Mutating a nanobody against a flatworm BolA-like protein 3

An exposed loop valine, just beyond a lysine-bearing helix, marked the binding site on BolA-like protein 3 from Platyhelminthes. Every structure and binding outcome here came from computation, and none from experiment.

Target: MFMPVFGKKPCNIALFARLLATVGETRLTKILAKTFVKARLIEVSDVSGGCGAMYKIRIESEDFGGMSVLSQHRAVKEALKSEIKDMHGLTISTKY

Starting nanobody: EVQLVESGGGLVQAGGSLRLSCVASGISEHLIALAWYRQPPGNERDWVATIVDGQTAYADSVKGRFTVSRDNAKNTLYLQMNSLEPEDTATYYCWDFLDGIWGQGTLVTVSS

Predicted structure:
Amino acid sequence: MFMPVFGKKPCNIALFARLLATVGETRLTKILAKTFVKARLIEVSDVSGGCGAMYKIRIESEDFGGMSVLSQHRAVKEALKSEIKDMHGLTISTKY
Amino acid sequence: EVQLVESGGGLVQAGGSLRLSCVASGISEHLIALAWYRQPPGNERDWVATIVDGQTAYADSVKGRFTVSRDNAKNTLYLQMNSLEPEDTATYYCWDFLDGIWGQGTLVTVSS
């Protein structure tokens, strides 16, 4: 049994950390939901240990209809433009 | 854990009204972005309405007839459905954007 990590979540529970959204994950999800109102999936994961430096984002939405993958990614980045400047990395996956 | 429970469905005549509720159990700060979907018999789920921080959006087919609202104190999402039509017959689901979870659904049947 490992000791709890005082960063963001207990160390021995990677699944547990998965179940508790960080403040940053919640904030980004809210922004994306306002933009992509027909989304059937918005998954935002802080992959920097909860520090908000690196995110992986997956969106599946009917709002992407008729758009190229490049345009879909641009729309996601545009929605997050005020947030991206504070990130060191961002991975985007989109699906219509 | 967060669970969503829909209620308020039933049988109503065309032109009637119904108010659906979606009650969230658990910590409410995870329920800031919510939506209503519906699944007509034998069809896929269709988007109905979304609410995020008081901002709302509606499917064209329900604009002017349906109103979504939220009571943060009760962790409850509402769908007020007026001027109901037979094509509104469906199982209605609420959905949480953050956790990606669905409720169990509540059946609305609109008779002509």

Numbering is sequential along each chain, not by an antibody scheme. In the starting model, the first running best, binder W47 and T50 hydrogen-bonded to the backbone of target V37, and binder Y37 to that of target A39.

1. The first candidate combined A33F, V52P, D53W and F97A. Binder A33 had grazed target A33, V52 had packed on target K30, A33 and K34, D53 had formed salt bridges with both lysines, and F97 had touched target A33 and I42. This variant was predicted to bind worse. No reliable pose emerged, and lost charge pairing or altered packing could have been responsible.

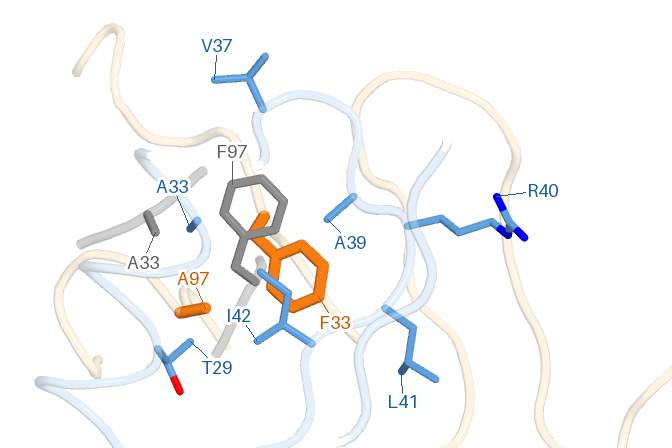
F97A and A33F are shown near target A33, V37 and I42, with old side chains gray, new ones orange and target residues blue. Here and below, any dashes link polar atoms that lie close in one sampled model; the discussion ignores those that don't recur across predictions.

2. D53T and W95M replaced the binder's partner for target K30 and K34 and a tryptophan lying on target R40 and L41. The substitutions reduced predicted affinity. The placement was uncertain, but threonine cannot form salt bridges, and methionine offers a strand less flat surface.

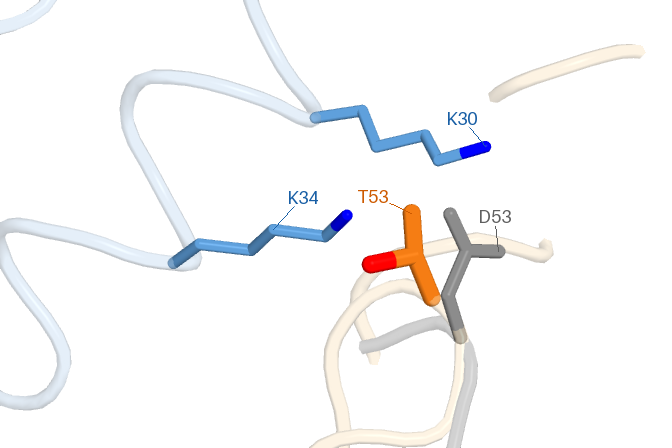
D53T is overlaid on the earlier pose beside target K30 and K34.

3. I32E, V52E and L98M changed binder residues that had touched, respectively, target K30, the K30–K34 stretch, and A21 and T26. Predicted binding went down, with no dependable pose. Despite the nearby lysines, glutamate may have been costly where nonpolar side chains had packed.

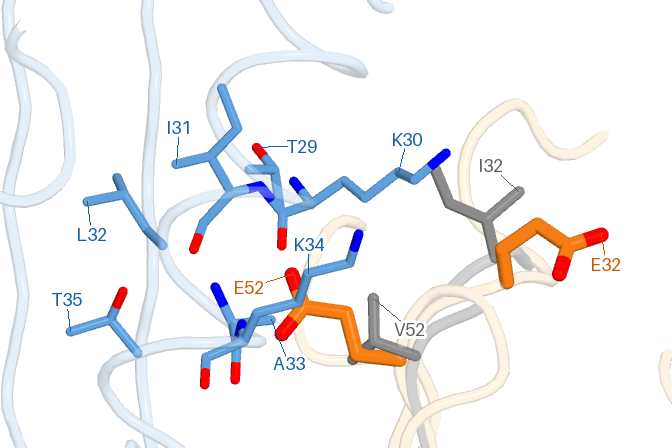
V52E and I32E are overlaid on the earlier pose near target K30, A33 and K34.

4. D53H and L98A altered the binder aspartate between target K30 and K34 and the leucine on target A21 and T26. When they were introduced, modelled binding declined. Contacts could not be assigned, though a mostly neutral histidine would be a poor partner for lysines.

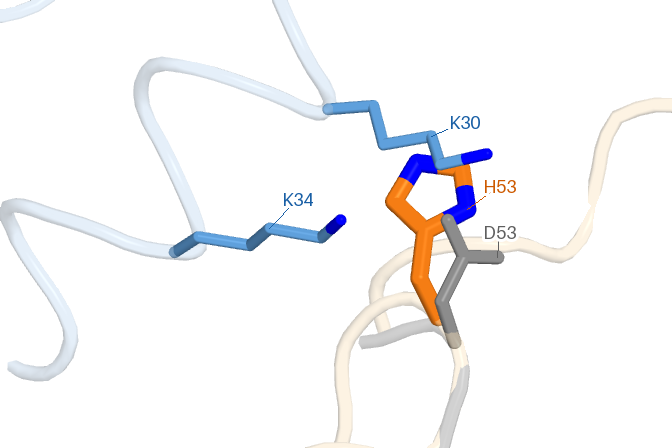
D53H is overlaid on the earlier pose with target K30 and K34.

5. D53G and L98I revisited the binder positions facing the target lysines and target A21 and T26. Computed binding deteriorated, and the complex was poorly defined. Glycine removed the carboxylate altogether, which may have mattered more than reshaping the leucine.

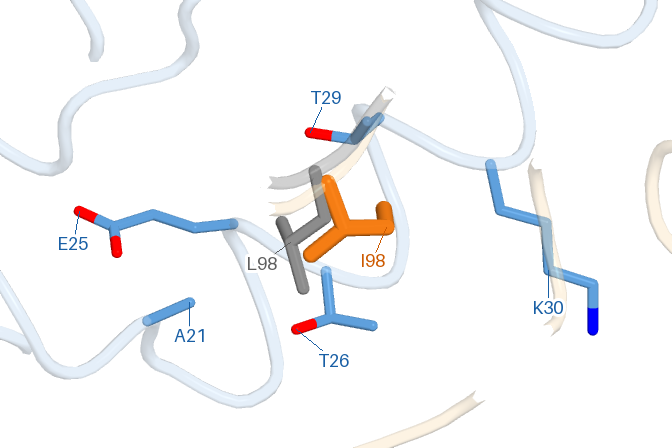
L98I is overlaid on the earlier pose near target A21, T26 and T29.

6. A57M enlarged a binder residue resting on target V37, while L98G removed the side chain on target A21 and T26. The variant was predicted to engage less strongly than the running best. Without a trustworthy pose, crowding at the valine and a looser CDR3 both remained possible.

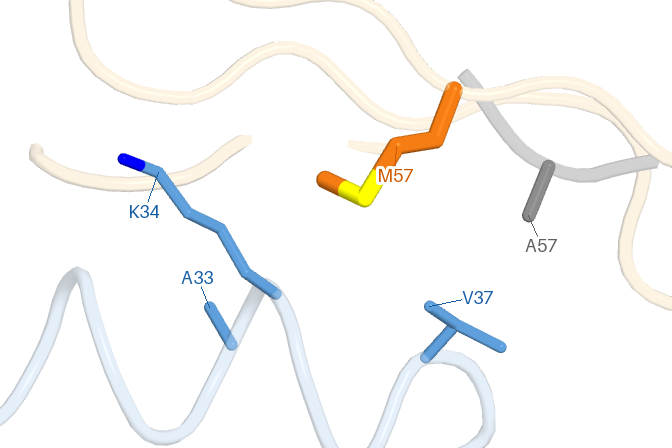
A57M is shown with target A33, K34 and V37.

7. I32L, D53E, F97Y and L98N changed binder residues touching, in turn, target K30, both lysines, A33 and I42, and A21 and T26. This candidate was expected to bind worse, and its position was unresolved. The acidic charge survived, so the added polarity at binder 97 and 98 was one possible cause.

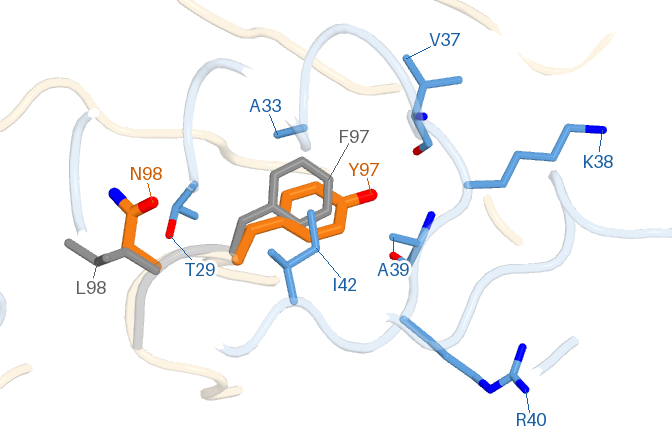
F97Y and L98N are overlaid on the earlier pose near target T29, A33 and I42.

8. T50V and D53F replaced a binder threonine hydrogen-bonded to the backbone of target V37 and the aspartate paired with target K30 and K34. The substitutions lowered computed affinity and left no credible pose. Both removed polar groups, plausibly sacrificing two anchors together.

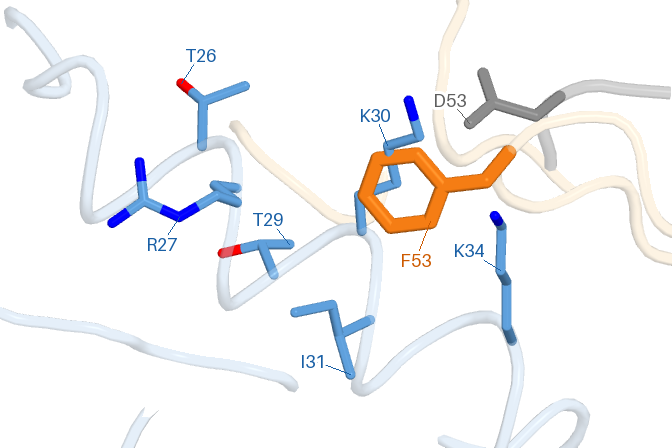
D53F is overlaid on the earlier pose near target K30 and K34.

9. E29M, I32R and D53G affected binder residues that had brushed target T26, packed on K30, and bridged K30 and K34, respectively. Predicted binding fell. No firm placement resulted, but losing two acids and adding arginine probably suited the lysine-bearing helix poorly.

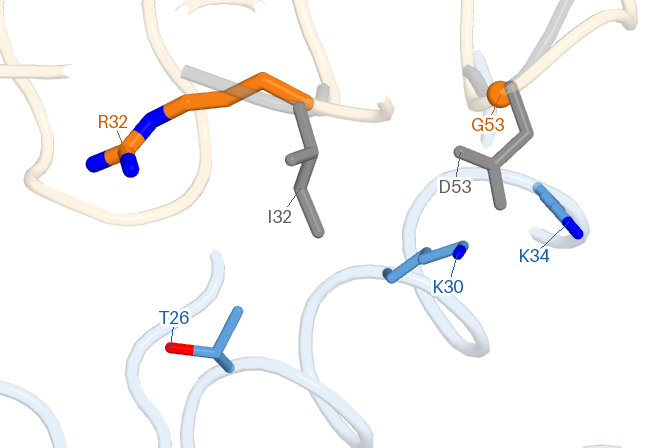
D53G and I32R are overlaid on the earlier pose beside target T26, K30 and K34.

10. E29P and D53Y removed two binder acids, one scarcely touching target T26 and the other paired with target K30 and K34. Modelled binding declined, without a settled pose. Tyrosine could not replace the charge, and proline may have constrained CDR1.

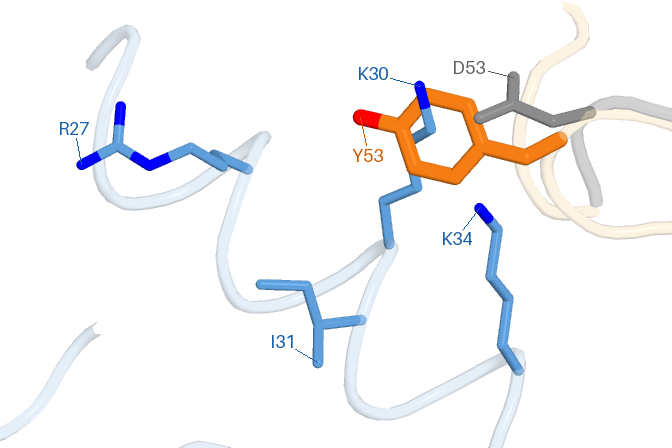
D53Y is overlaid on the earlier pose near target R27, K30 and K34.

11. The next candidate carried S28T, I32F, Q55V and F97M. Binder S28 had no steady contact, while I32 had touched target K30, Q55 target K34, and F97 target A33 and I42. Computed binding deteriorated. The pose was too uncertain to single out a cause.

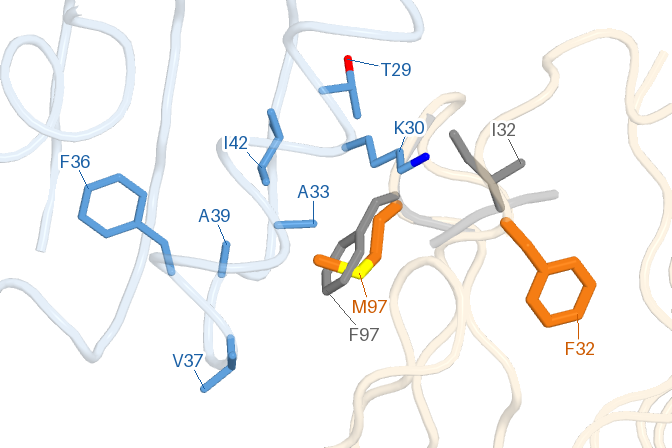
F97M and I32F are overlaid on the earlier pose near target K30, A33 and I42.

12. L34M changed a binder residue without steady target contact, and D53E lengthened the acid paired with target K30 and K34. The variant was predicted to engage far more strongly, and it became the running best. Binder E53 kept both salt bridges but packed only on target K30, while M34 made no steady contact. Longer reach or better internal packing might have helped, but the contacts did not explain so large a gain. Since candidate 7 also contained D53E, that mutation alone was no guarantee.

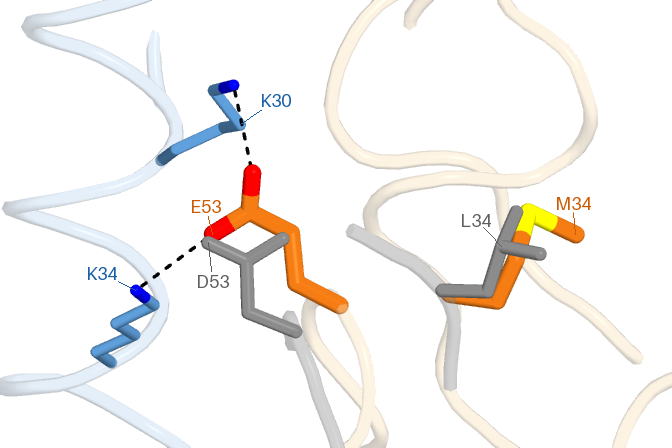
D53E and L34M are shown with target K30 and K34.

13. I27F, I32V, F97L and L98V were applied to the new running best. There, binder I27 had no steady contact, I32 touched target K30, F97 lay on target A33, A39 and I42, and L98 on target T26 and T29. The candidate was predicted to bind far worse and lacked a reliable pose. Shrinking three contacting side chains together may have loosened the fit.

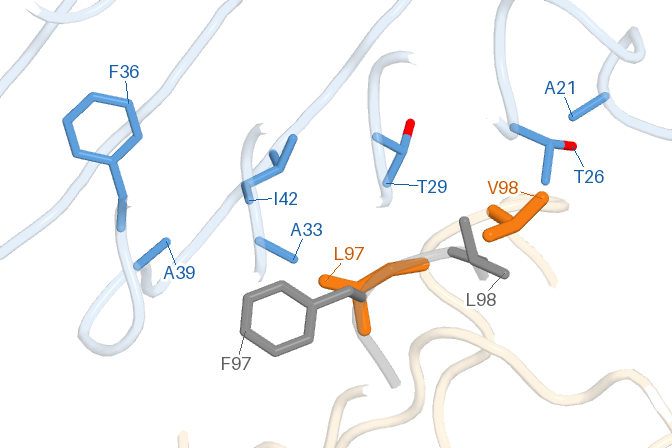
F97L and L98V are shown near target T26, T29, A33 and I42.

14. E29D, Q55V and L98I altered binder residues that had grazed target T26, packed on K34, and rested on T26 and T29, respectively. The substitutions sharply reduced predicted affinity, leaving the placement undefined. Q55V had also appeared in candidate 11, hinting that valine was unwelcome beside the lysine, although it was never tested alone.

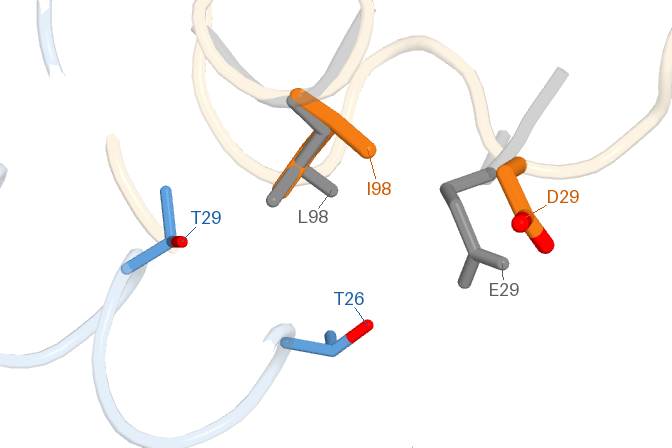
L98I and E29D are overlaid on the earlier pose with target T26 and T29.

15. Q55E, A57P, F97M and G100D came next. Binder Q55 had touched target K34, A57 target V37, and F97 target A33, A39 and I42, whereas G100 had no steady partner. Predicted binding dropped steeply, with no dependable pose. Proline may have distorted the binder backbone, or the aspartate may have been repelled by target E43.

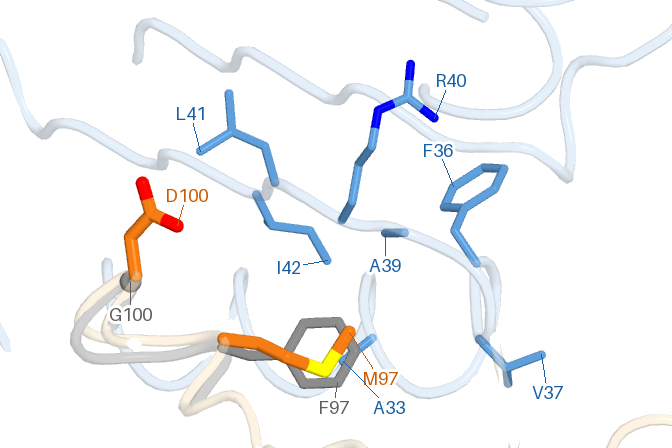
F97M and G100D are overlaid on the earlier pose near target A33, A39 and I42.

16. I32F, G54D and F97M changed the binder residue on target K30, a glycine without steady contact, and the ring on target A33, A39 and I42. Modelled binding improved, and all three were carried forward. Binder F32 spanned target K30 and K34, M97 lay on target A33 and V37, and D54 had no steady partner. Binder W95 gained a hydrogen bond to the backbone of target A39, and L98 reached target K30. Meanwhile, binder W47 lost its hydrogen bond and packing with target V37, and V52 left target K30. A broad ring over the lysine stems and a flexible methionine may have allowed a better seating. Both had been in candidate 11, so context evidently mattered.

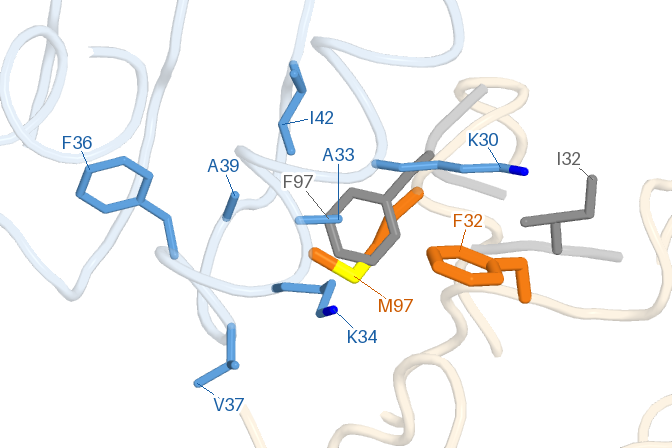
F97M and I32F are shown with target K30, A33, K34 and V37.

17. S28T, H30D, L98V and G100R were then introduced. Of the original binder residues, only L98 had steady contacts, with target T29 and K30. Computed binding improved, and this candidate became the running best. Binder R100 packed against target E43 and formed a salt bridge with it, V98 touched only target T29, and T28 and D30 had no steady contacts. The new charge pair was a plausible reason, though it was not isolated.

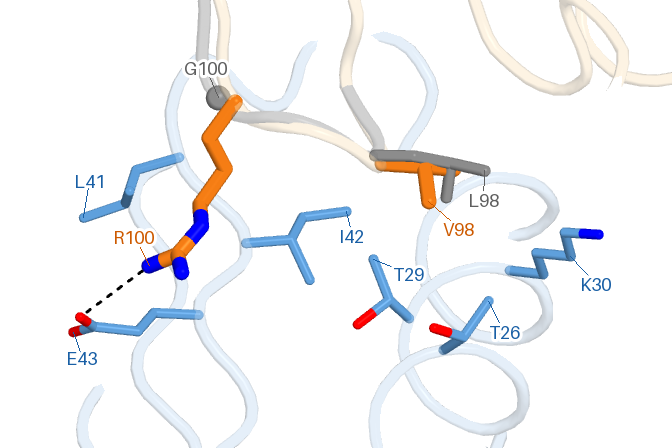
L98V and G100R are shown near target T29, I42 and E43.

Candidate 17 was the best overall, with a confidently modelled interface and far better predicted binding than the start. It carried S28T, H30D, I32F, L34M, D53E, G54D, F97M, L98V and G100R.

Final nanobody: EVQLVESGGGLVQAGGSLRLSCVASGITEDLFAMAWYRQPPGNERDWVATIVEDQTAYADSVKGRFTVSRDNAKNTLYLQMNSLEPEDTATYYCWDMVDRIWGQGTLVTVSS

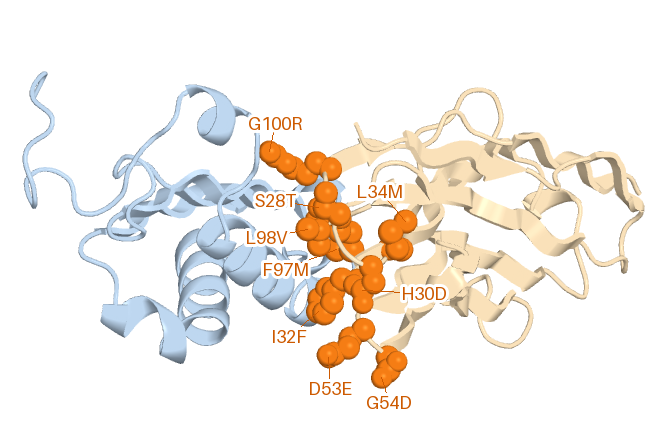
The final complex is shown with the target pale blue, the binder pale orange and side chains differing from the start as orange spheres.

The predictions favored a binder that met the target helix with both charge and nonpolar surface: glutamate at binder 53 paired with target K34, phenylalanine at 32 over target K30 and K34, and valine at 52 against target A33 and K34. Along the target loop, they favored backbone hydrogen bonds from binder T50 to V37, binder Y37 to K38 and A39, and binder W95 to A39, with binder W47 and W95 packing on target K38 and R40. The preferred CDR3 placed methionine at 97 on target A33 and V37, valine at 98 on target T29, and arginine at 100 opposite target E43.

The clearest thing to avoid was losing the acid at binder 53, since every candidate lacking it was predicted to bind worse. Charged residues at binder 32, proline at 52 or 57, valine at 55 and aspartate at 100 also appeared only in candidates with weaker predicted binding. All mutations came in groups, so these preferences remained inferences.